# A nanobody on the helices and acidic tail of a DUF2529 protein

The surface this nanobody covers, on a bacterial DUF2529 domain-containing protein, has two parts. One is a largely nonpolar patch formed by helices. The other is the adjoining C-terminal tail, where a tryptophan lies among glutamates.

Target sequence: MLKILATQFNGKLQTLTKQEDELFDVVRLLAQALVGQGKVYLDAYGEFEGLYPMLSDGPDQMKRVTKIKDHKTLHAVDRVLIFTPDTERSDLLASLARYDAWHTPYSIITLGDVTETLERSIAPLALKFDKGLLPAEDGSRHGLPSLALGAFLLTHILTQLQEMTEEWE

Starting nanobody: QWQLVESGGGLVQAGGSLRLSCTASGFAVSTYPMGWYRQTAGNEREWVAFISSRDVDYYADSVKGRFTISRDNAKNTVYLQMNSLKPEDTAVYYCAAFRWSLDKISWGQGTPVTVSS

Backbone model:
Amino acid sequence: MLKILATQFNGKLQTLTKQEDELFDVVRLLAQALVGQGKVYLDAYGEFEGLYPMLSDGPDQMKRVTKIKDHKTLHAVDRVLIFTPDTERSDLLASLARYDAWHTPYSIITLGDVTETLERSIAPLALKFDKGLLPAEDGSRHGLPSLALGAFLLTHILTQLQEMTEEWE
Amino acid sequence: QWQLVESGGGLVQAGGSLRLSCTASGFAVSTYPMGWYRQTAGNEREWVAFISSRDVDYYADSVKGRFTISRDNAKNTVYLQMNSLKPEDTAVYYCAAFRWSLDKISWGQGTPVTVSS
Repeated sequence: MLKILATQFNGKLQTLTKQEDELFDVVRLLAQALVGQGKVYLDAYGEFEGLYPMLSDGPDQMKRVTKIKDHKTLHAVDRVLIFTPDTERSDLLASLARYDAWHTPYSIITLGDVTETLERSIAPLALKFDKGLLPAEDGSRHGLPSLALGAFLLTHILTQLQEMTEEWE
Repeated sequence: QWQLVESGGGLVQAGGSLRLSCTASGFAVSTYPMGWYRQTAGNEREWVAFISSRDVDYYADSVKGRFTISRDNAKNTVYLQMNSLKPEDTAVYYCAAFRWSLDKISWGQGTPVTVSS
């Protein structure tokens, strides 16, 4: 069972290399905060709330990349990176209304397919990773390591942003 | 001491092109991230373009597709190629070196660009 799961997950990771331009567009959006006077905020929904410790305790943490803060108004110089299982959540829609009102650009990464909500994002990414990787005998599917995929993507984004700040001394 | 000297600014007709140059002394442009900013009277400096020490380039949305940043390490110079210029691009353009370890940006004196309609 582990070999099947690993093979299926590796297959998904390989398809991400075909979304490299979309991933770079996410990085380019977030980079605009770093070259300006702003910060990058992670706004994670559902199980993706498990990503937050990567920013506070992980090896790739960055001073100007933090968890979204309650009761804080963001500005046009800031950027929001959103991870969400789906784009039809009322809590997500409420947040997007605030970001739009503040003129704070955002990128939405979702497990599902393209939606109207996703297209409000400047750098949208639809992962199409919303079905279990393991077949059951009844034809249903289970075993969906979506948080692991999110952590892999966040690692990529953080390392690209870190490379922007490197000095060759 | 670090110095950044911009050149290549001037008056150009809308739709035209200019290439700005920024020559550094006191440090190697290959070592540090470099950028271009611009400023109009009464406003804050606006970021335009950035090139990392690994030659990854980034652009503000307003200039993406029209402007290109590059560097020539042998000449210790950073360039901004500006194509399809618009009157809204009229500004004083500043070269910048990012000193991230000091949380600081080092600036040039600026070169004025005027785009006439």

Every structure here is modelled, and every binding outcome is a prediction drawn from those models, not a measurement. Numbering runs sequentially along each chain and follows no antibody scheme.

In the starting complex, the binder's framework residues Tyr37 and Trp47 meet target Val35, while Phe50 and Tyr58 of CDR2 cover the patch around target Met164. All three CDR loops reach the tail, at target Glu166, Glu167 and Trp168. Each candidate is made from the current lead, the best design so far, and compared with it.

## The helical patch and the edge of the tail

The first candidate combines Tyr58Leu and Trp100Phe, and its predicted binding is better than that of the start. In CDR2, Tyr58 lies against target Phe24, Ala31 and Met164, whereas leucine meets Arg28 and Met164. In CDR3, Phe100 keeps the tryptophan's contact with target Thr165 but, in this model, loses Leu34 and a backbone hydrogen bond to Glu167. These contacts do not explain the gain, and neither substitution can be credited alone. Both are carried forward.

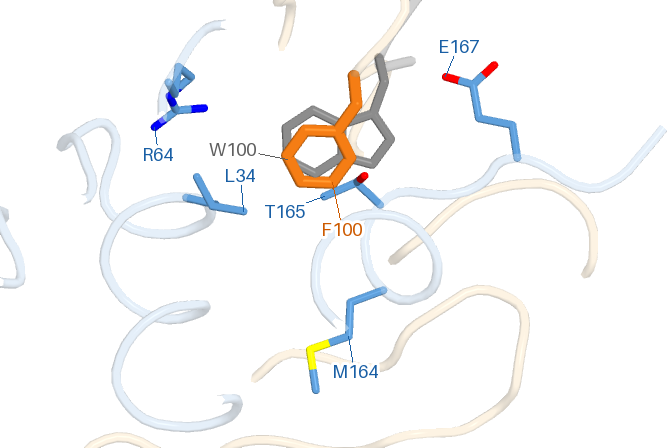
Trp100Phe beside target Leu34, Thr165 and Glu167, with the old side chain in gray, the new in orange and target residues in blue. Dashes in these pictures mark polar contacts in a single prediction; only those that persist from model to model count as bonds in the text.

By the model's reckoning, the candidate with Tyr32Phe and Leu58Tyr is a far weaker binder than the current lead. In the lead, Tyr32 of CDR1 rests on target Glu167, and Leu58 on target Arg28 and Met164. The candidate cannot be placed reliably, so it offers no new contacts to explain the loss.

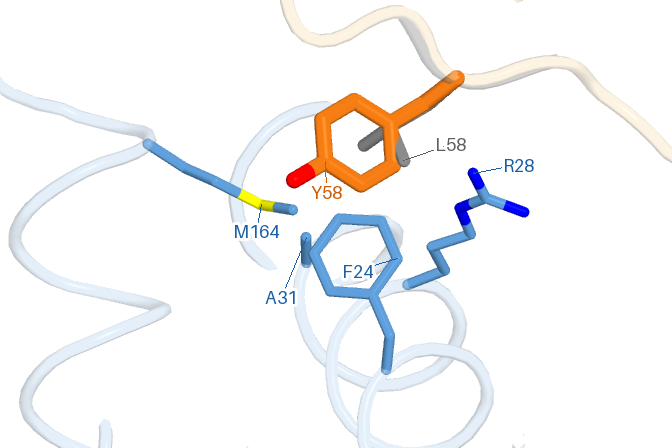
Leu58Tyr, laid onto the earlier design's pose, with target Phe24, Arg28, Ala31 and Met164.

Following Tyr32Phe and Tyr59Phe, the nanobody is expected to bind about as tightly as the current lead. Phe32 still rests on target Glu167, and position 59 in CDR2 only grazes target Gln32 with either ring. Both hydroxyls seem dispensable, which points to the restored Tyr58 as the likelier cause of the preceding loss. Neither substitution is kept.

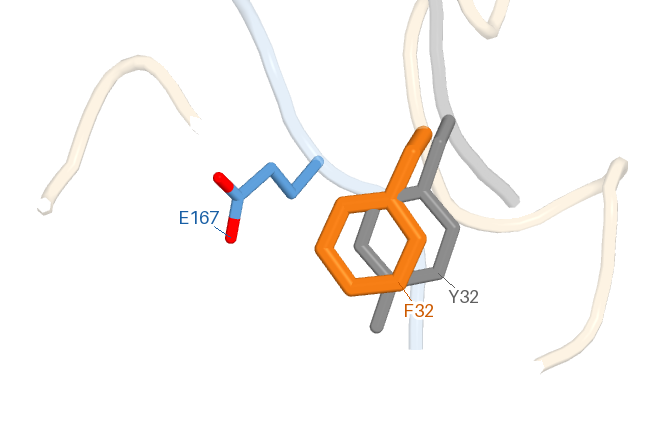
Tyr32Phe beside target Glu167.

## Around the tail's glutamates

With Arg54Val and Leu58Thr, both in CDR2, predicted affinity falls steeply. Arg54 forms salt bridges with target Glu163 and Glu166 and lies against Trp168. Valine has neither its charge nor its reach, and threonine offers target Met164 less nonpolar surface than leucine does. Either could matter, but the model yields no dependable complex to examine.

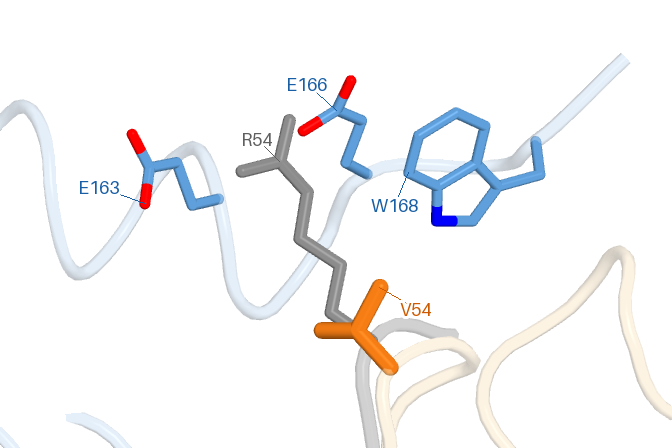
Arg54Val, laid onto the earlier design's pose, with target Glu163, Glu166 and Trp168.

Ser101Ile, made alone, lowers predicted affinity. This CDR3 serine hydrogen-bonds to target Glu167 through both its backbone and its side chain. The candidate's placement is uncertain, but isoleucine has no hydroxyl to offer a carboxylate, and that is a plausible reason for the loss.

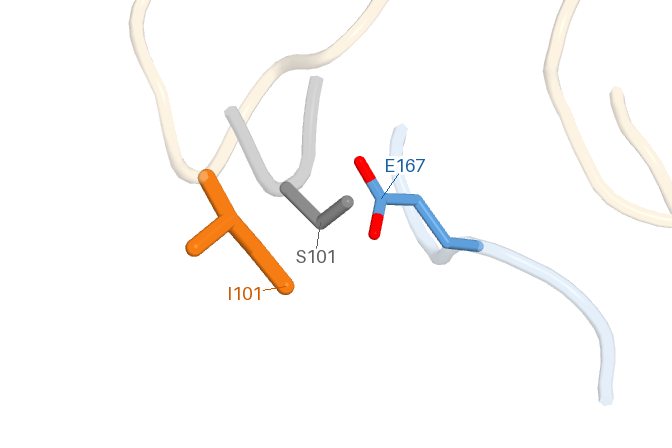
Ser101Ile beside target Glu167.

Ser30Ile with Tyr32Arg makes for a much worse binder in the prediction. Both sit in CDR1, where Ser30 merely brushes target Trp168 and Tyr32 covers Glu167. An arginine might seem suited to so acidic a neighbourhood, yet no trustworthy pose emerges, and this pair alone cannot show which substitution is responsible.

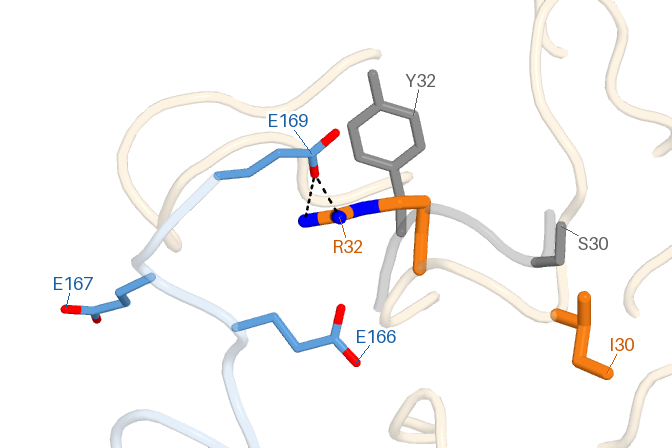
Tyr32Arg and Ser30Ile with target Glu166, Glu167 and Glu169.

Computed binding for Arg54Leu with Ser101His is worse than that of the current lead. Leu54 still touches target Glu163 and Trp168, but the arginine's salt bridges are gone. His101 lies against target Glu167 without the serine's hydrogen bonds. At both sites simple contact replaces a polar interaction, which probably serves the glutamates less well.

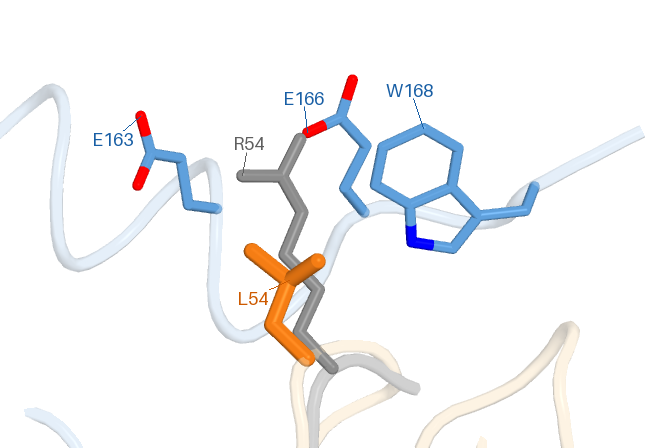
Arg54Leu with target Glu163, Glu166 and Trp168.

The model rates the candidate with Ser52His and Ser101Gln a far weaker binder than the current lead. Ser52 of CDR2 sits against target Met164, where a histidine ring may be too bulky, and glutamine may be too long to reproduce the bonds from Ser101 to target Glu167. Without a credible pose, both ideas remain conjecture.

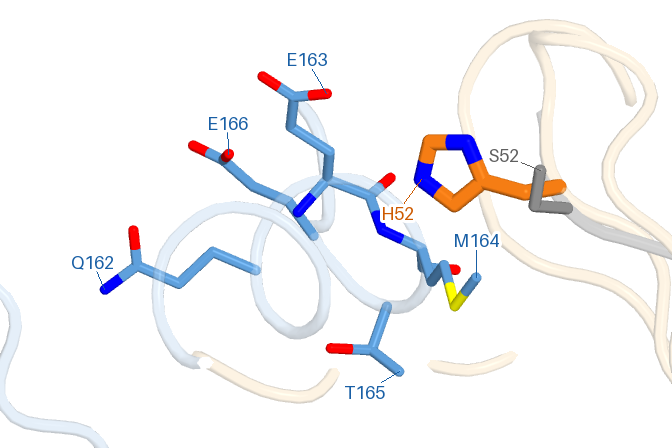
Ser52His beside the target stretch from Gln162 to Glu166.

Following Ser101His and Asp103Glu in CDR3, the nanobody is expected to bind much less tightly. In the lead, Asp103 forms a salt bridge with target Lys63. Glutamate keeps the charge but carries it one carbon farther out, while histidine again removes the hydroxyl that serves target Glu167. The complex is too uncertain to show whether the bridge survives.

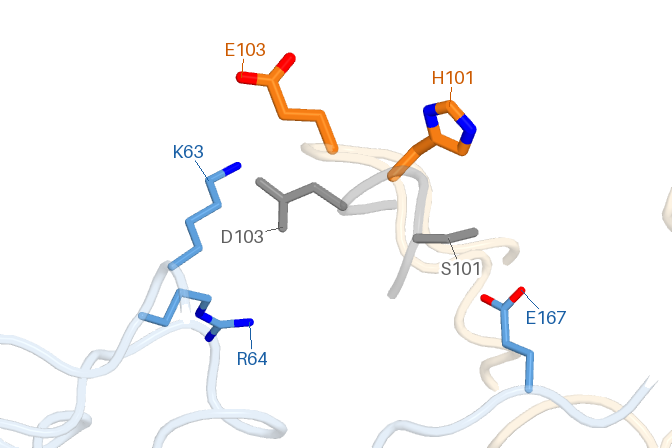
Asp103Glu and Ser101His, laid onto the earlier design's pose, with target Lys63, Arg64 and Glu167.

## Packing at the target's Trp168, Val35 and Thr165

With Thr31Trp, modelled affinity falls sharply. Thr31 of CDR1 makes a backbone-to-backbone hydrogen bond with target Trp168. Such a bond needs the two chains close together, and a large indole may prevent that approach, although the model cannot place this candidate securely.

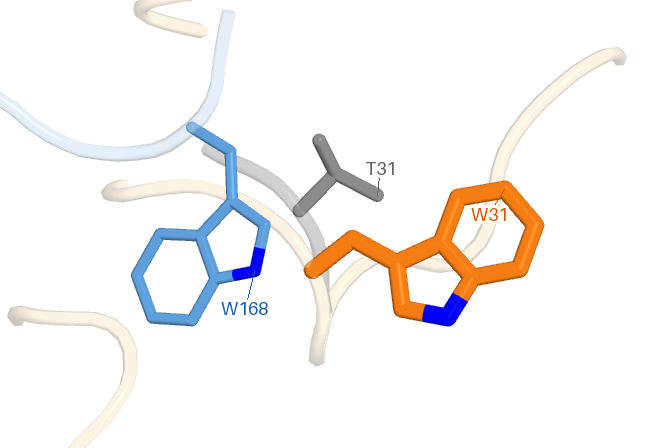
Thr31Trp beside target Trp168.

The predicted effect of Phe50Met is a large drop in affinity. Phe50 of CDR2 presses on target Val35, and no reliable arrangement is found for its replacement. Since methionine is also nonpolar, the result suggests that the flat, rigid shape of the ring matters as well as its hydrophobicity.

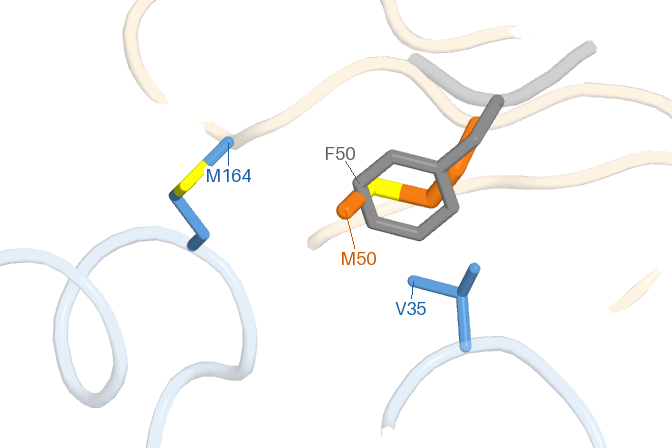
Phe50Met with target Val35 and Met164.

Against this target, Arg54Tyr is predicted to make a much worse binder. Tyrosine could in principle lie against target Trp168, but it cannot form salt bridges with Glu163 and Glu166. Its actual contacts are unresolved. Because this substitution stands alone, it strengthens the inference from the valine and leucine candidates that position 54 benefits from a positive charge.

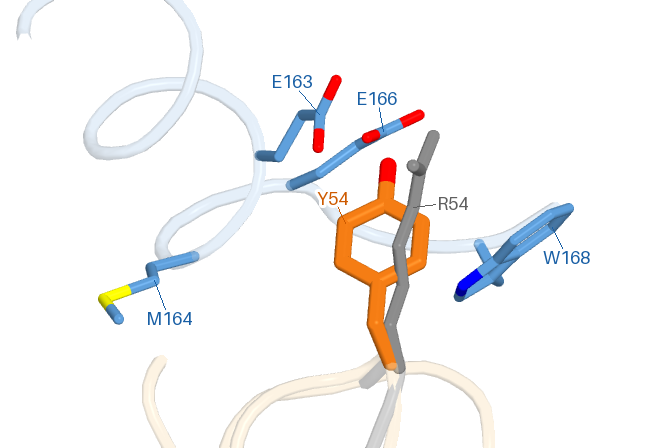
Arg54Tyr, laid onto the earlier design's pose, with target Glu163, Glu166 and Trp168.

Predicted binding for Thr31Ile with Phe100Lys is far worse than that of the current lead. Isoleucine adds bulk beside the backbone bond to target Trp168, and lysine puts a flexible, charged chain where a ring rests on target Thr165. The model settles on no clear pose, and the two effects cannot be separated.

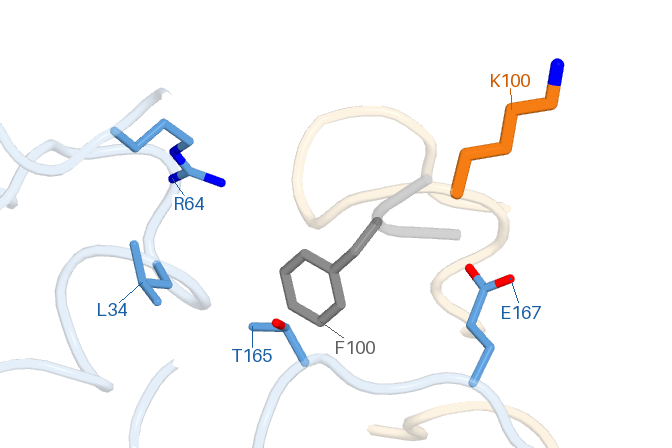
Phe100Lys, laid onto the earlier design's pose, with target Leu34, Arg64, Thr165 and Glu167.

## Where CDR1 and CDR2 meet the tail

By the model's reckoning, the candidate with Tyr32Phe and Ser53Val is a stronger binder than the current lead. Ser53 of CDR2 hydrogen-bonds to the backbone of target Glu166 and touches Trp168. Valine gives up that bond and packs against both residues, while Phe32 meets target Glu169 as well as Glu167. Tyr32Phe makes little difference when paired with Tyr59Phe, so nonpolar packing by the valine is a plausible source of the gain, but it is not tested alone. Both substitutions enter the current lead.

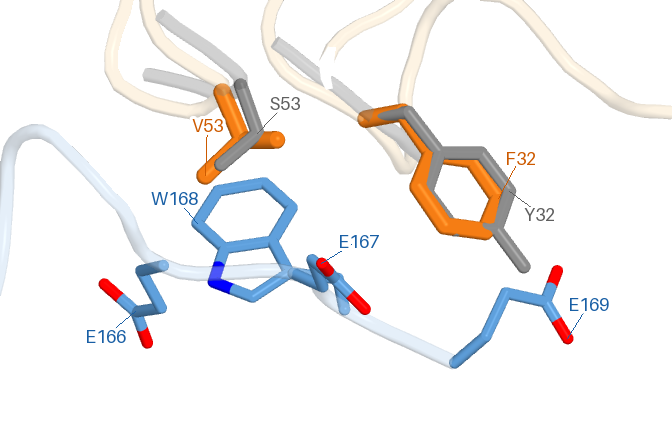
Ser53Val and Tyr32Phe with target Glu166, Glu167, Trp168 and Glu169.

Following Phe32Arg and Val53Arg, the nanobody is expected to bind far less tightly. Both arginines form salt bridges with target Glu166, but the binder shifts and these positions lose their packing on Glu167, Trp168 and Glu169. Binder Thr31 gives up its backbone bond and packing with target Trp168, and binder Arg54 loses its own bridge to Glu166. New contacts elsewhere, including a bridge from binder Asp57 to target Arg28, apparently do not compensate. Added ion pairs can come at the expense of the overall fit.

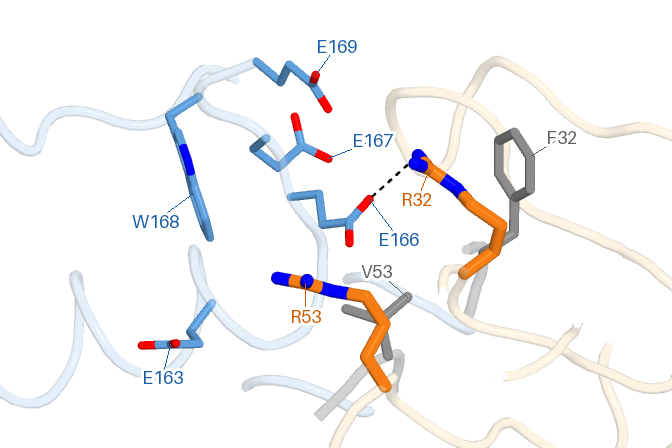
Val53Arg and Phe32Arg with target Glu163 and the tail from Glu166 to Glu169.

## Around the target's Met164 and Glu167

With Phe50Tyr, predicted affinity rises. The ring keeps its contacts with target Val35 and Met164, and the new hydroxyl hydrogen-bonds to the backbone of Met164. Binder Leu58 also gains a contact with target Ala31. Unlike methionine, tyrosine preserves the aromatic shape while adding a polar anchor, which probably accounts for the gain. This candidate becomes the current lead.

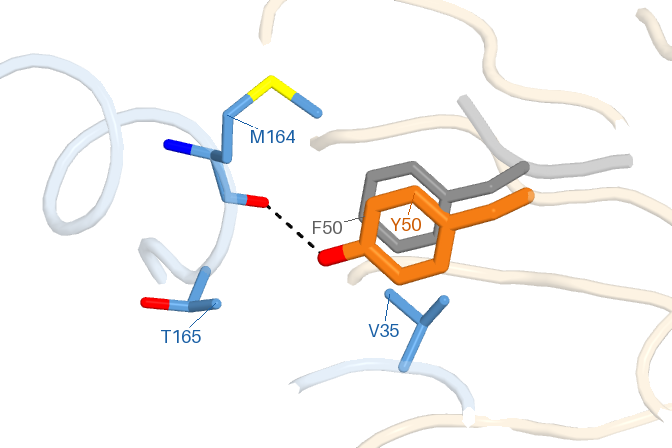
Phe50Tyr with target Val35, Met164 and Thr165.

Phe32Arg, made alone, greatly lowers computed affinity. The lead's Phe32 lies on target Glu167, whereas the arginine candidate has no well-defined placement. Every candidate with arginine here fares badly, and this one isolates the substitution. Since both tyrosine and phenylalanine are accepted, the site appears to favor a ring over a complementary charge.

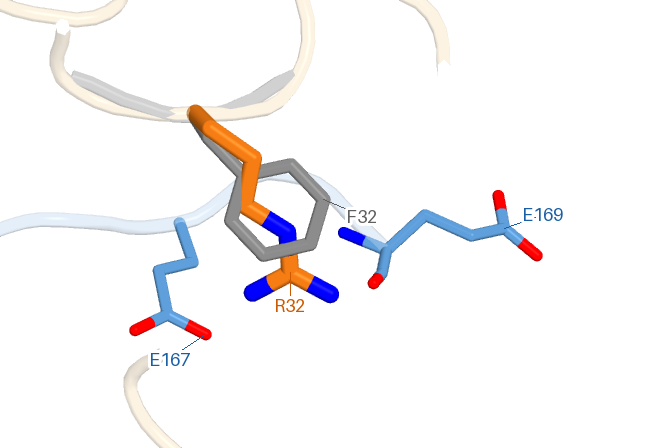
Phe32Arg, laid onto the earlier design's pose, with target Glu167 and Glu169.

Leu58Phe makes for a worse binder in the model. Leucine touches target Arg28, Ala31 and Met164, while phenylalanine keeps Ala31 but otherwise meets Gln32 and Val35. Binder Val56 also loses its contact with target Met164, and binder Asp57 its backbone hydrogen bond to target Arg28. The larger ring seems to unsettle this stretch of CDR2, in keeping with the results for tyrosine here. Leucine stays.

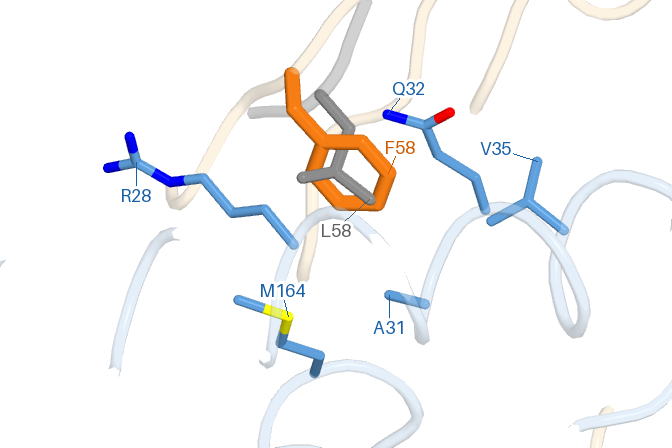
Leu58Phe with target Arg28, Ala31, Gln32, Val35 and Met164.

## The interface as a whole

The best design of the series carries Tyr32Phe, Phe50Tyr, Ser53Val, Tyr58Leu and Trp100Phe. It is predicted to bind far better than the start, with moderate confidence in the modelled interface. In this complex, Phe100 makes all the contacts of the original tryptophan, packing against target Leu34 and Thr165 and bonding through its backbone to Glu167.

Final nanobody: QWQLVESGGGLVQAGGSLRLSCTASGFAVSTFPMGWYRQTAGNEREWVAYISVRDVDLYADSVKGRFTISRDNAKNTVYLQMNSLKPEDTAVYYCAAFRFSLDKISWGQGTPVTVSS

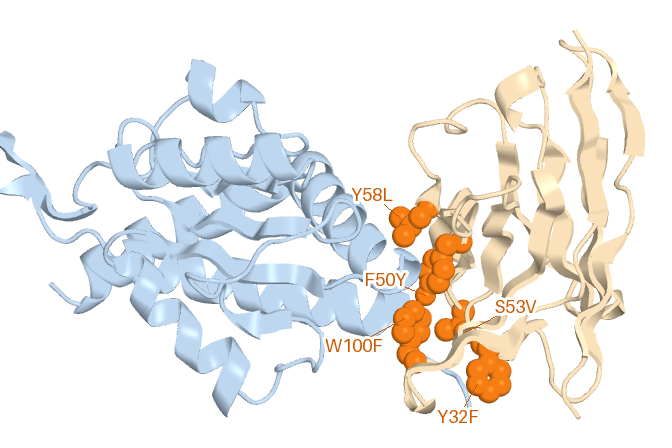
The whole final complex, with the target in pale blue, the binder in pale orange and the side chains that differ from the start as orange spheres.

On the helical patch, the predictions favor closely fitted, largely nonpolar side chains. Binder position 50 does best with tyrosine, whose ring covers target Val35 and Met164 while its hydroxyl reaches the backbone. Position 58 does better with leucine than with an aromatic ring. Binder Tyr37 and Trp47, which are never varied, and a ring at position 100 complete this side of the interface.

Along the tail, the predictions favor a ring at binder position 32, valine at 53 alongside it, and a compact threonine at 31 by the backbone bond to target Trp168. The glutamates are best served by arginine at 54 and serine at 101. The changes to avoid are replacing either of those polar partners, adding bulk at 31, giving up the ring at 50, and placing arginine at 32, alone or with another at 53, simply because the tail is acidic.